# Design review: a helical minibinder for the flagellar secretion chaperone FliS

The target is the flagellar secretion chaperone FliS from Bacillales, possibly one domain of it: MINSPYQKYQQSSVQTATSSQLVIMLYEGAIRFTKAGIEGIKKRNYEMANNNLKKAQAIIHELIASLNHNYEISKNLVVIYEYMLHLLIQSNVKKDEALANEVLEHLSELREAWKQAAKQSVGQLQTGAGSF

The starting minibinder, which serves as the first reference: DDDDDDEDDELFLFLIGLKKIAEILIEILEEEIEILEQYLEELEDDEDGDEEEIEKLKAYLKFLKVLLRILKKVYKYAKRKIKELKKKREQQ

Predicted structure:
């Protein structure tokens, strides 16, 4: 669906960003939406919680779709992303901010790991553990 | 849906798979990290060691350790939830 505002924005950003920048932008978006979802739970604004937690899930699906499965590290990331999706769904169903806070912790740790890796060797992470 | 047991069965199978896969990945990562840490020591002991390669390997190891920490949480969560579901079925 090339006409959606989201798809048009993504096409423009991809033309100007490296793969590392795109992944980090996705993490930052997922963090923002997870935080907003948590705030919705705290305020008992469950429309806000539902909308934002579903947006965080959508970004994690994009992270899964963007994986290069030629690298062994992607096997680890798929499992971790699926776990985070499960926690977000459970957090929204139960209105349990602790589950979403765990997702926020993992997203933050992974974002920092990706940032550090991007500074040192963007191409090296794409080679995976089995390619050293 | 006529029976809540079908939904619990789907969740149970998901958790069993999640636990099994996480356990395997943890073992693979632990061995890989051990091997790479030994290689890092060799690079650091070499007076002609490539400083750029050392920093790249350190960043990669840090990333693997983050993955390992999270996967251990995945395993622990799945194991706990499996026990909870088994206990629920036994109390029927």
């Amino acid at each position: 669906m090339i006409n959606s505002p989201y798809q048009k924005y993504q096409q423009s950003s991809v033309q100007t960003a490296t793969s590392s920048q795109l992944v980090i932008m996705l993490y930052e978006g997922a963090i923002r939406f997870t935080k907003a979802g948590i705030e919705g739970i705290k305020k008992r604004n469950y429309e806000m919680a539902n909308n934002n937690l579903k947006k965080a899930q959508a970004i994690i699906h994009e992270l899964i779709a963007s994986l290069n499965h030629n690298y062994e590290i992607s096997k680890n990331l798929v499992v971790i992303y699926e776990y985070m999706l499960h926690l977000l769904i459970q957090s929204n169903v139960k209105k349990d901010e602790a589950l979403a806070n765990e997702v926020l912790e993992h997203l933050s740790e992974l974002r920092e790991a990706w940032k550090q890796a991007a500074k040192q060797s963007v191409g090296q992470l794409q080679t995976g553990a089995g390619s050293f | 849906d006529d029976d809540d047991d079908d939904e619990d069965d789907e969740l149970f199978l998901f958790l069993i798979g999640l636990k099994k896969i996480a356990e395997i990945l943890i073992e693979i990562l632990e061995e890989e990290i051990e091997i790479l840490e030994q290689y890092l020591e060799e690079l650091e002991d070499d007076e002609d060691g490539d400083e750029e390669e050392i920093e790249k390997l350190k960043a990669y190891l840090k990333f693997l350790k983050v993955l390992l920490r999270i996967l251990k949480k995945v395993y622990k969560y799945a194991k706990r939830k499996i026990k909870e579901l088994k206990k629920k079925r036994e109390q029927q």

Every structure and every binding outcome described here comes from a structure prediction model, and nothing has been measured in a laboratory.

1. The opening round makes F14T + Y60K. In the reference, the binder's Phe14, on helix 1, packs against the target's His86, while Tyr60, on helix 2, rests on the target's Leu125. The double change is predicted to weaken binding by a large margin, so the reference stays. Thr14 has no lasting contact with the target, and Lys60 now lies against Phe132. Elsewhere, binder Tyr77 lets go of target Leu87. Both substitutions replace an aromatic ring with something less greasy, which probably suits these surfaces poorly, though the round cannot say which one costs more.

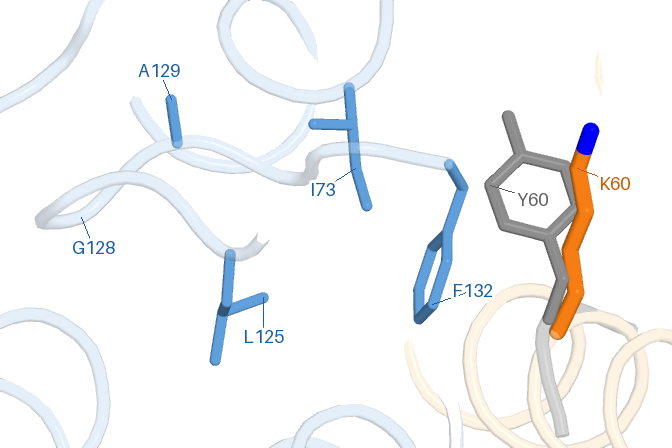
Close-up of Y60K, with the old side chain in gray, the new one in orange and target residues Ile73, Leu125, Gly128, Ala129 and Phe132 in blue. Throughout, dashed lines are the polar contacts of just the one model drawn; the text counts only contacts that most of the models share.

2. Next comes E55K + F63M, both on helix 2. Glu55 only grazes the target's Gln120. Phe63 is far busier, lying against Ile73, Ala113, Trp114 and Leu125 of the target. By the model, this version is about as likely to bind as the reference, which is kept. Met63 holds on to Ala113 and Trp114 but gives up Ile73 and Leu125. Lys55 makes fuller contact with Gln120, and binder Leu36 picks up target Tyr9. Methionine is also large and nonpolar, which may be why it can stand in for phenylalanine here.

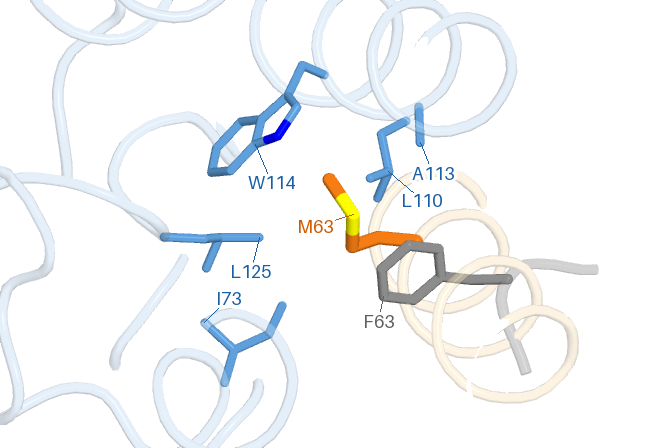
Close-up of F63M, with target residues Ile73, Leu110, Ala113, Trp114 and Leu125.

3. This round returns to position 14 with F14R + K56Q. Phe14 again starts out against the target's His86, and Lys56, on helix 2, lies along the target's Gln120. The pair is predicted to bind more weakly than the reference, which does not change. Arg14 finds no stable partner on the target. Gln56 stays on Gln120 and adds a hydrogen bond to that residue's backbone, while binder Tyr60 loses target Leu125. Since position 56 keeps its contact, the lost aromatic packing at 14 is the likelier cause, but the two changes are not separated.

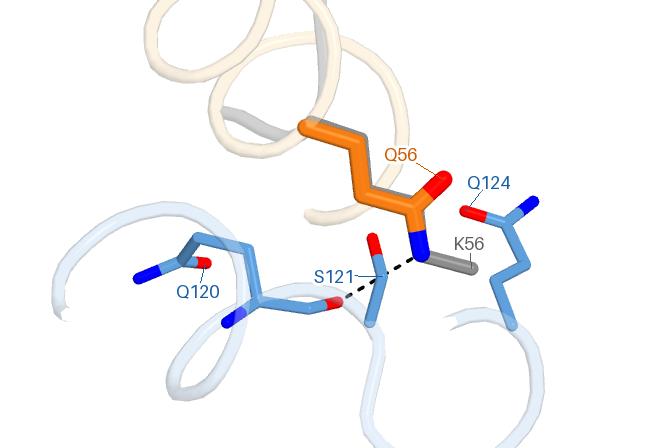
Close-up of K56Q, with target residues Gln120, Ser121 and Gln124.

4. Here the substitutions are F63V + L71F, again on helix 2. Phe63 covers the target's Ile73, Ala113, Trp114 and Leu125; Leu71 packs against Asn76, Val79 and Ile80. The model expects weaker binding, and the reference is retained. Val63 reaches only Ala113 and Trp114, whereas Phe71 keeps all three of its predecessor's contacts. Around them, binder Leu25 loses target Lys75, Leu29 loses Asn76 and Tyr60 loses Leu125, while Ile21 gains Val79. Valine may simply be too small to fill the space at 63, although a share of the cost could belong to the bulkier Phe71.

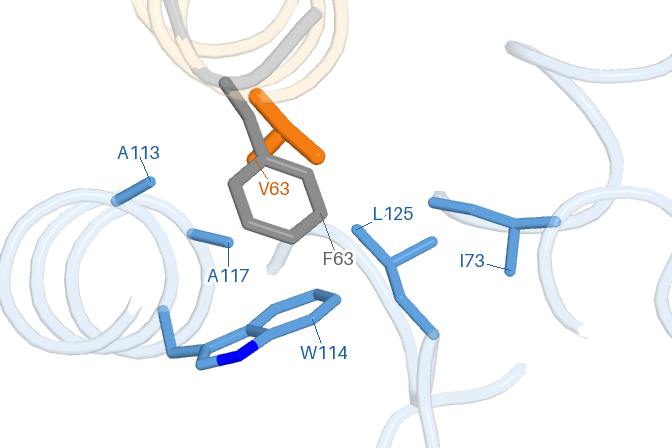
Close-up of F63V, the old binder laid onto the new pose, with target residues Ile73, Ala113, Trp114, Ala117 and Leu125.

5. The changes are K73N + Y77A, one helical turn apart on helix 2. Lys73 just brushes the target's Tyr83 and Glu102. Tyr77 packs against Tyr83, His86 and Leu87 of the target and also hydrogen-bonds to His86. Together the substitutions are predicted to be severely damaging, and neither is carried forward. Asn73 gains hydrogen bonds to Glu102 and His106, yet Ala77 touches only Tyr83. Binder Tyr60 and Val66 also lose target Leu125 and Leu110, respectively. The likely reason is the missing ring and hydroxyl at 77, which the new polar contacts at 73 do not make up for.

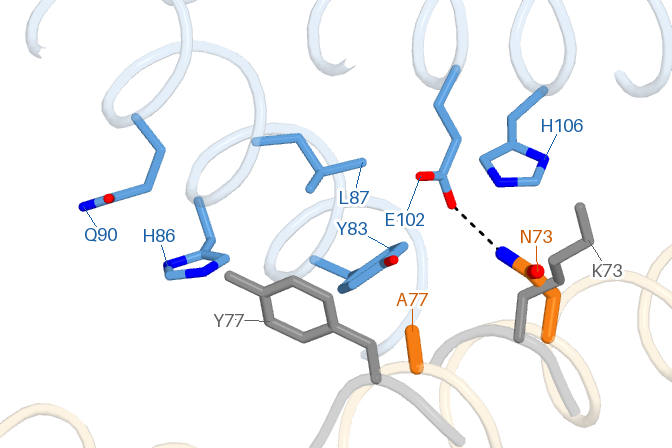
Close-up of Y77A and K73N, with target residues Tyr83, His86, Leu87, Gln90, Glu102 and His106.

6. Two conservative substitutions follow on helix 2: Y60F + L67M. Tyr60 rests on the target's Leu125, and Leu67 sits among Ile73, Asn76, Leu77 and Ile80. The model sees no real difference in binding, so the reference holds its place. Phe60 turns to Tyr6, Tyr9, Ile73 and Phe132 of the target, Met67 keeps every contact leucine had, and binder Ile21 gains target Val79. Both positions keep their nonpolar character, which plausibly explains why the pair is tolerated.

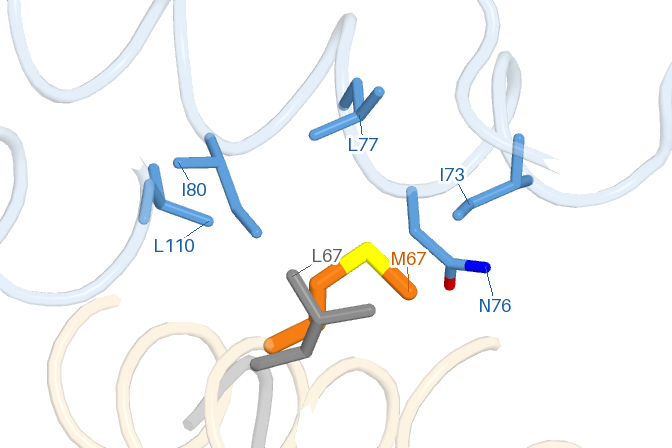
Close-up of L67M, with target residues Ile73, Asn76, Leu77, Ile80 and Leu110.

7. This round tests K62F + V74A on helix 2. Lys62 has no lasting contact with the target, and Val74 packs against the target's Tyr83. The new design is predicted to bind more tightly, and with both substitutions it becomes the reference. Phe62 now lies against Glu112, Ala113 and Gln116 of the target, and Ala74 still meets Tyr83. On the binder, Leu18 gains Tyr83, Ile21 gains Val79 and Ala59 gains Gln116, while Leu25 loses Lys75. A large aromatic side chain where there had been no contact is a reasonable explanation, but the smaller residue at 74 may contribute too.

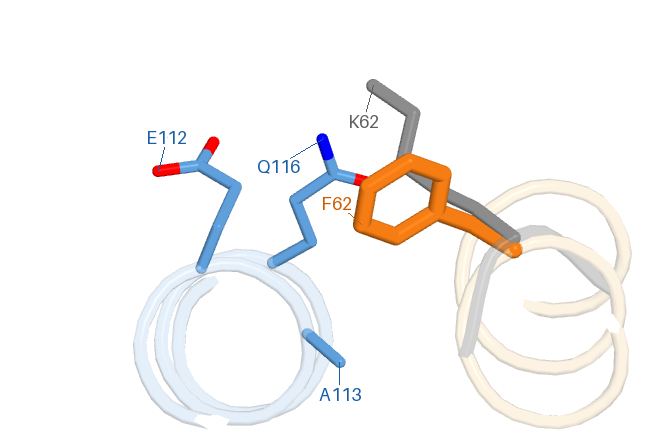
Close-up of K62F, the old binder laid onto the new pose, with target residues Glu112, Ala113 and Gln116.

8. Built on the new reference, this round combines L36V + K56Q. Leu36, on helix 1, has no steady target contact; Lys56 packs against the target's Gln120. Binding is predicted to be essentially unchanged, and neither substitution is adopted. Val36 remains without a partner, and Gln56 makes only loose contact with Gln120 and Gln124. The lighter touch at 56 carries no visible penalty, which suggests that this contact matters little.

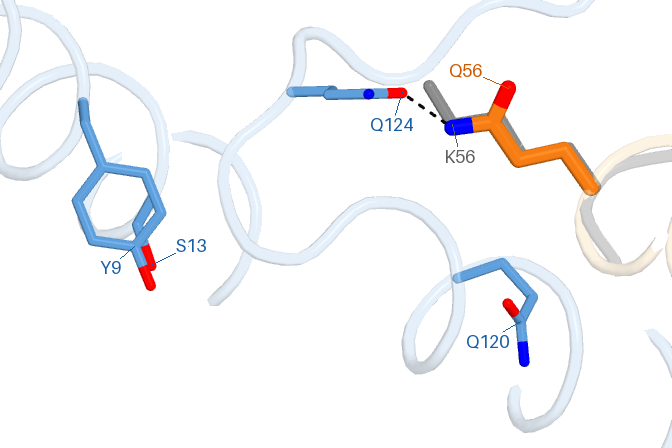
Close-up of K56Q, with target residues Tyr9, Ser13, Gln120 and Gln124.

9. L29K + E52G changes one residue on each helix. Leu29, on helix 1, packs against the target's Asn76, while Glu52, on helix 2, has no lasting contact. The pair is predicted to be tolerated, with no clear gain or loss, and the reference stands. Lys29 merely skims Asn76, Gly52 comes loosely near Gln120, and binder Leu71 lets go of Asn76. Asn76 is polar, so a charged neighbor may be acceptable there.

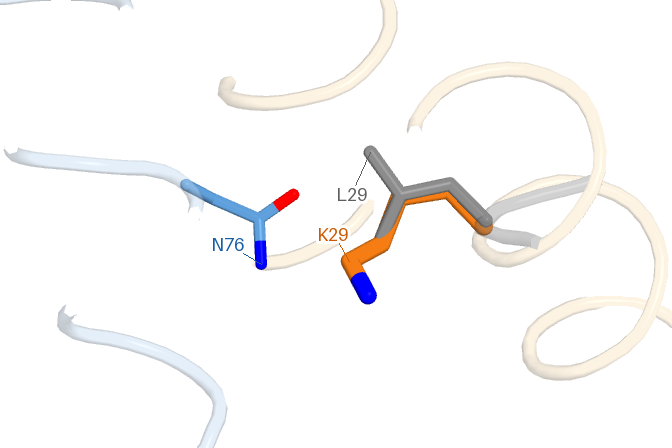
Close-up of L29K, with target residue Asn76.

10. The substitutions are I35A + A74G. Ile35, on helix 1, does not touch the target; Ala74, on helix 2, packs against the target's Tyr83. In the model's ranking this design is level with the reference, which remains in place. Ala35 is still free of the target, Gly74 has only a faint contact with Tyr83, and binder Ile21 loses Val79. Position 74 evidently needs little bulk, since trimming it further makes no clear difference.

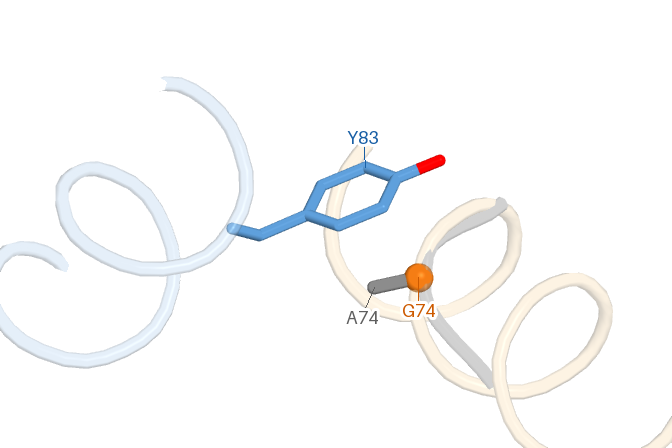
Close-up of A74G, with target residue Tyr83.

11. L11F + L18A alters two leucines on helix 1. Leu11 barely reaches the target's His86, and Leu18 packs against Tyr83. The altered design is less likely to bind, by the model, and the reference is kept. Phe11 gains firm packing on His86, but Ala18 has no lasting contact. Binder Leu25 regains target Lys75, while Ile21 loses Val79. The shorter side chain at 18 probably costs more nonpolar contact than the new ring at 11 returns, though the two are not tested apart.

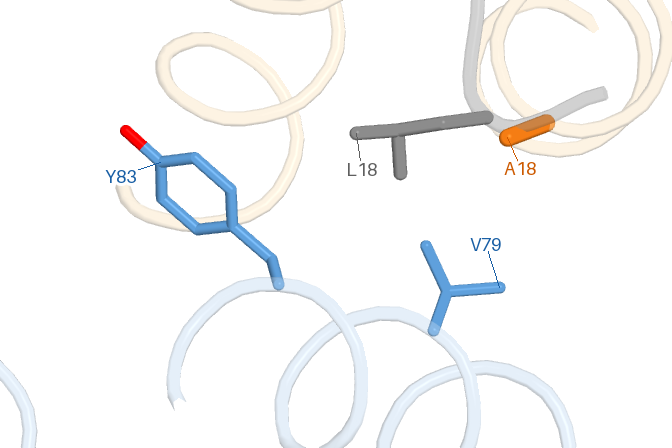
Close-up of L18A, with target residues Val79 and Tyr83.

12. In this round, E31K + K56Q, Glu31 on helix 1 has no steady contact with the target and Lys56 on helix 2 packs against Gln120. The pair is predicted to strengthen binding, and both substitutions enter the reference. The contacts do not explain why: Lys31 still touches nothing on the target, Gln56 stays against Gln120, and binder Leu25 even loses Asn76. K56Q made no clear difference beside L36V, so E31K may matter, but it is never tried alone.

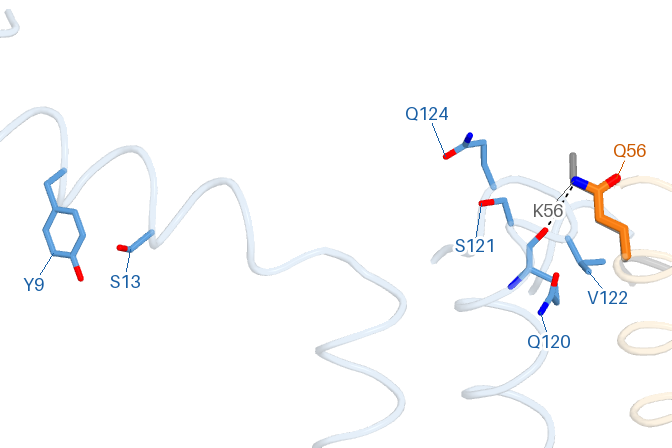
Close-up of K56Q, with target residues Tyr9, Ser13, Gln120, Ser121, Val122 and Gln124.

13. L29M + E55Q revisits two positions. Leu29 packs against the target's Asn76, and Glu55 has a slight contact with Gln120. The outcome is predicted to be a tie, leaving the reference as it was. Met29 and Gln55 keep those same contacts, while binder Leu67 loses Asn76. Methionine resembles leucine in size and greasiness, which fits the small effect.

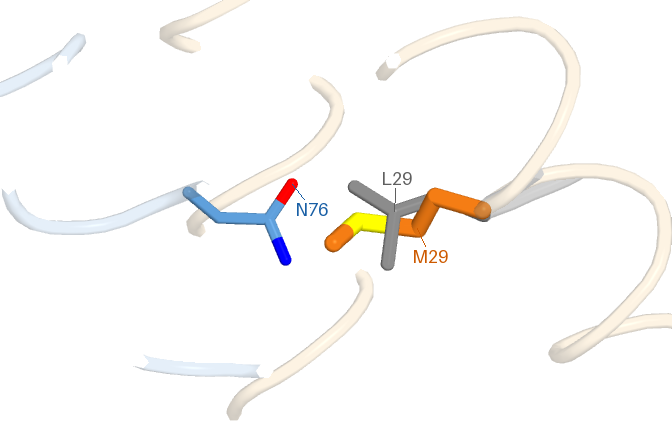
Close-up of L29M, with target residue Asn76.

14. L67P + A74P places two prolines in helix 2. Leu67 packs against the target's Ile73, Asn76, Leu77 and Ile80; Ala74 sits on Tyr83. The combination is predicted to be highly damaging, and the reference is unchanged. The model can no longer place either residue with confidence, so there are no new contacts to interpret. Proline disrupts helices, and two of them probably spoil the one that carries much of the interface.

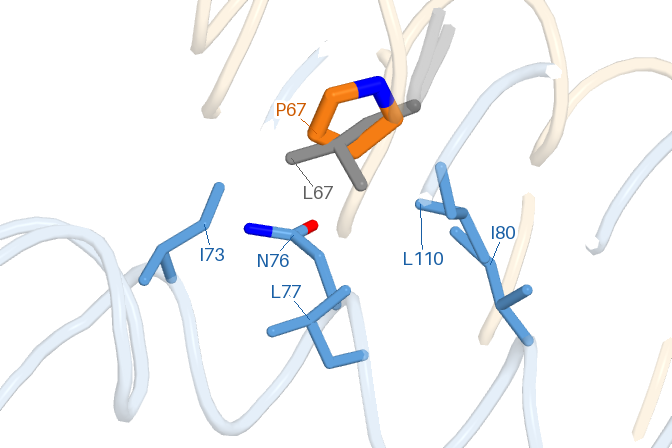
Close-up of L67P, with target residues Ile73, Asn76, Leu77, Ile80 and Leu110.

15. A59G + L67Y also falls on helix 2. Ala59 packs against the target's Gln116, and Leu67 against Ile73, Asn76, Leu77 and Ile80. Much weaker binding is predicted, and the reference remains. Tyr67 keeps all four contacts and adds Leu110, while Gly59 only grazes Gln120. Binder Phe63 trades Ile73 for Thr127. The contact changes look too small for so large a drop; tyrosine's extra bulk may strain the packing, but glycine's flexibility in a helix could also contribute.

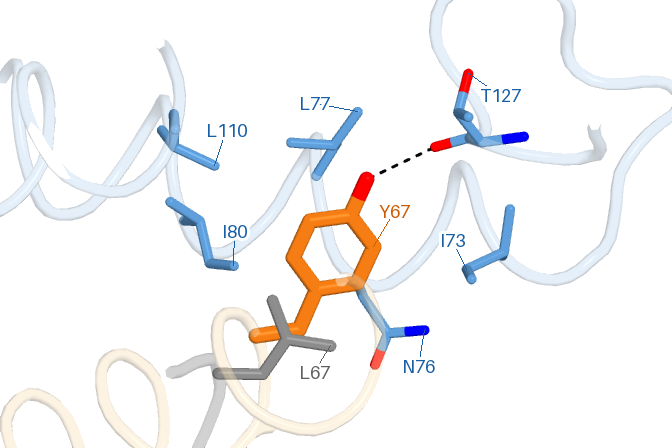
Close-up of L67Y, with target residues Ile73, Asn76, Leu77, Ile80, Leu110 and Thr127.

16. F63M + K88E brings methionine back to position 63. Phe63 now packs against the target's Ile73, Ala113 and Trp114, and Lys88, farther along helix 2, touches nothing on the target. The model predicts no meaningful change, and the reference carries on. Met63 keeps all three contacts and adds Leu125. Glu88 stays clear of the target, although binder Glu32 ends up near target Glu72, a pairing of like charges. Again a large nonpolar side chain seems to be enough at 63.

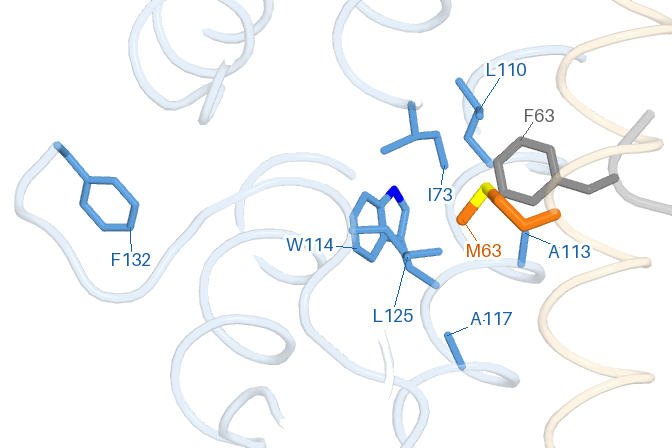
Close-up of F63M, with target residues Ile73, Leu110, Ala113, Trp114, Ala117, Leu125 and Phe132.

17. F63M + E90A pairs the same methionine with a change near the end of helix 2. Phe63 lies against the target's Ile73, Ala113 and Trp114; Glu90 has no steady contact. This design is predicted to bind about as well as the reference, which is not replaced. Met63 keeps Ala113 and Trp114 but drops Ile73, and Ala90 remains off the target. The retained contacts may be the ones that count most at this position.

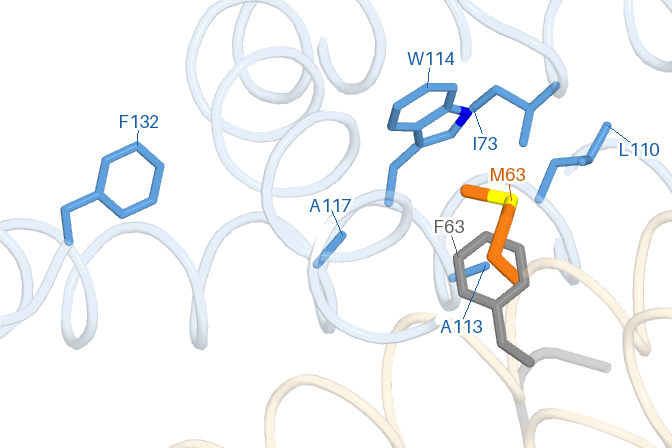
Close-up of F63M, with target residues Ile73, Leu110, Ala113, Trp114, Ala117 and Phe132.

The best design overall is therefore the reference set in round 12, which carries E31K, K56Q, K62F and V74A and is predicted to bind more tightly than the starting design: DDDDDDEDDELFLFLIGLKKIAEILIEILEKEIEILEQYLEELEDDEDGDEEEIEQLKAYLFFLKVLLRILKKAYKYAKRKIKELKKKREQQ

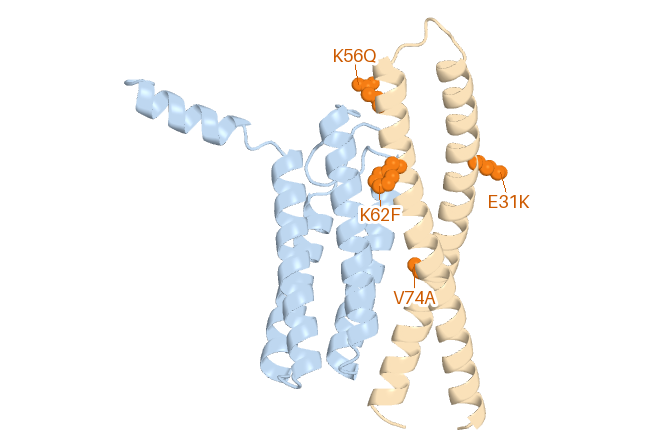
The whole final complex, with the target in pale blue, the binder in pale orange, and the side chains that differ from the start shown as orange spheres.

What this target wants, as far as the predictions go, is a greasy, well-filled face on helix 2 with support from helix 1. At the center, position 63 favors a large nonpolar side chain against Ala113 and Trp114: phenylalanine and methionine rank alike, while valine appears only in a weaker pair. Position 67, facing Ile73, Asn76, Leu77 and Ile80, accepts leucine or methionine; proline and tyrosine both belong to pairs that fare far worse. Phenylalanine at 62, near Glu112, Ala113 and Gln116, is favored over lysine, with the caveat that it arrived together with V74A.

Around the target's Tyr83 and His86, the predictions favor keeping Tyr77, Leu18 and Phe14, since every design that replaces one of them ranks lower, always with a second change present. Position 74 can be small, but proline is best avoided there and elsewhere within the helix. Position 60 does well with tyrosine or phenylalanine, and lysine is a poor bet. Positions 29 and 56 are more forgiving, and the benefit seen with E31K + K56Q remains unexplained. Arg69, which forms a salt bridge with the target's Glu109, was never varied and is sensibly kept. Lys81 sits near the target's Lys94, so a neutral or acidic residue there is a reasonable but untested idea.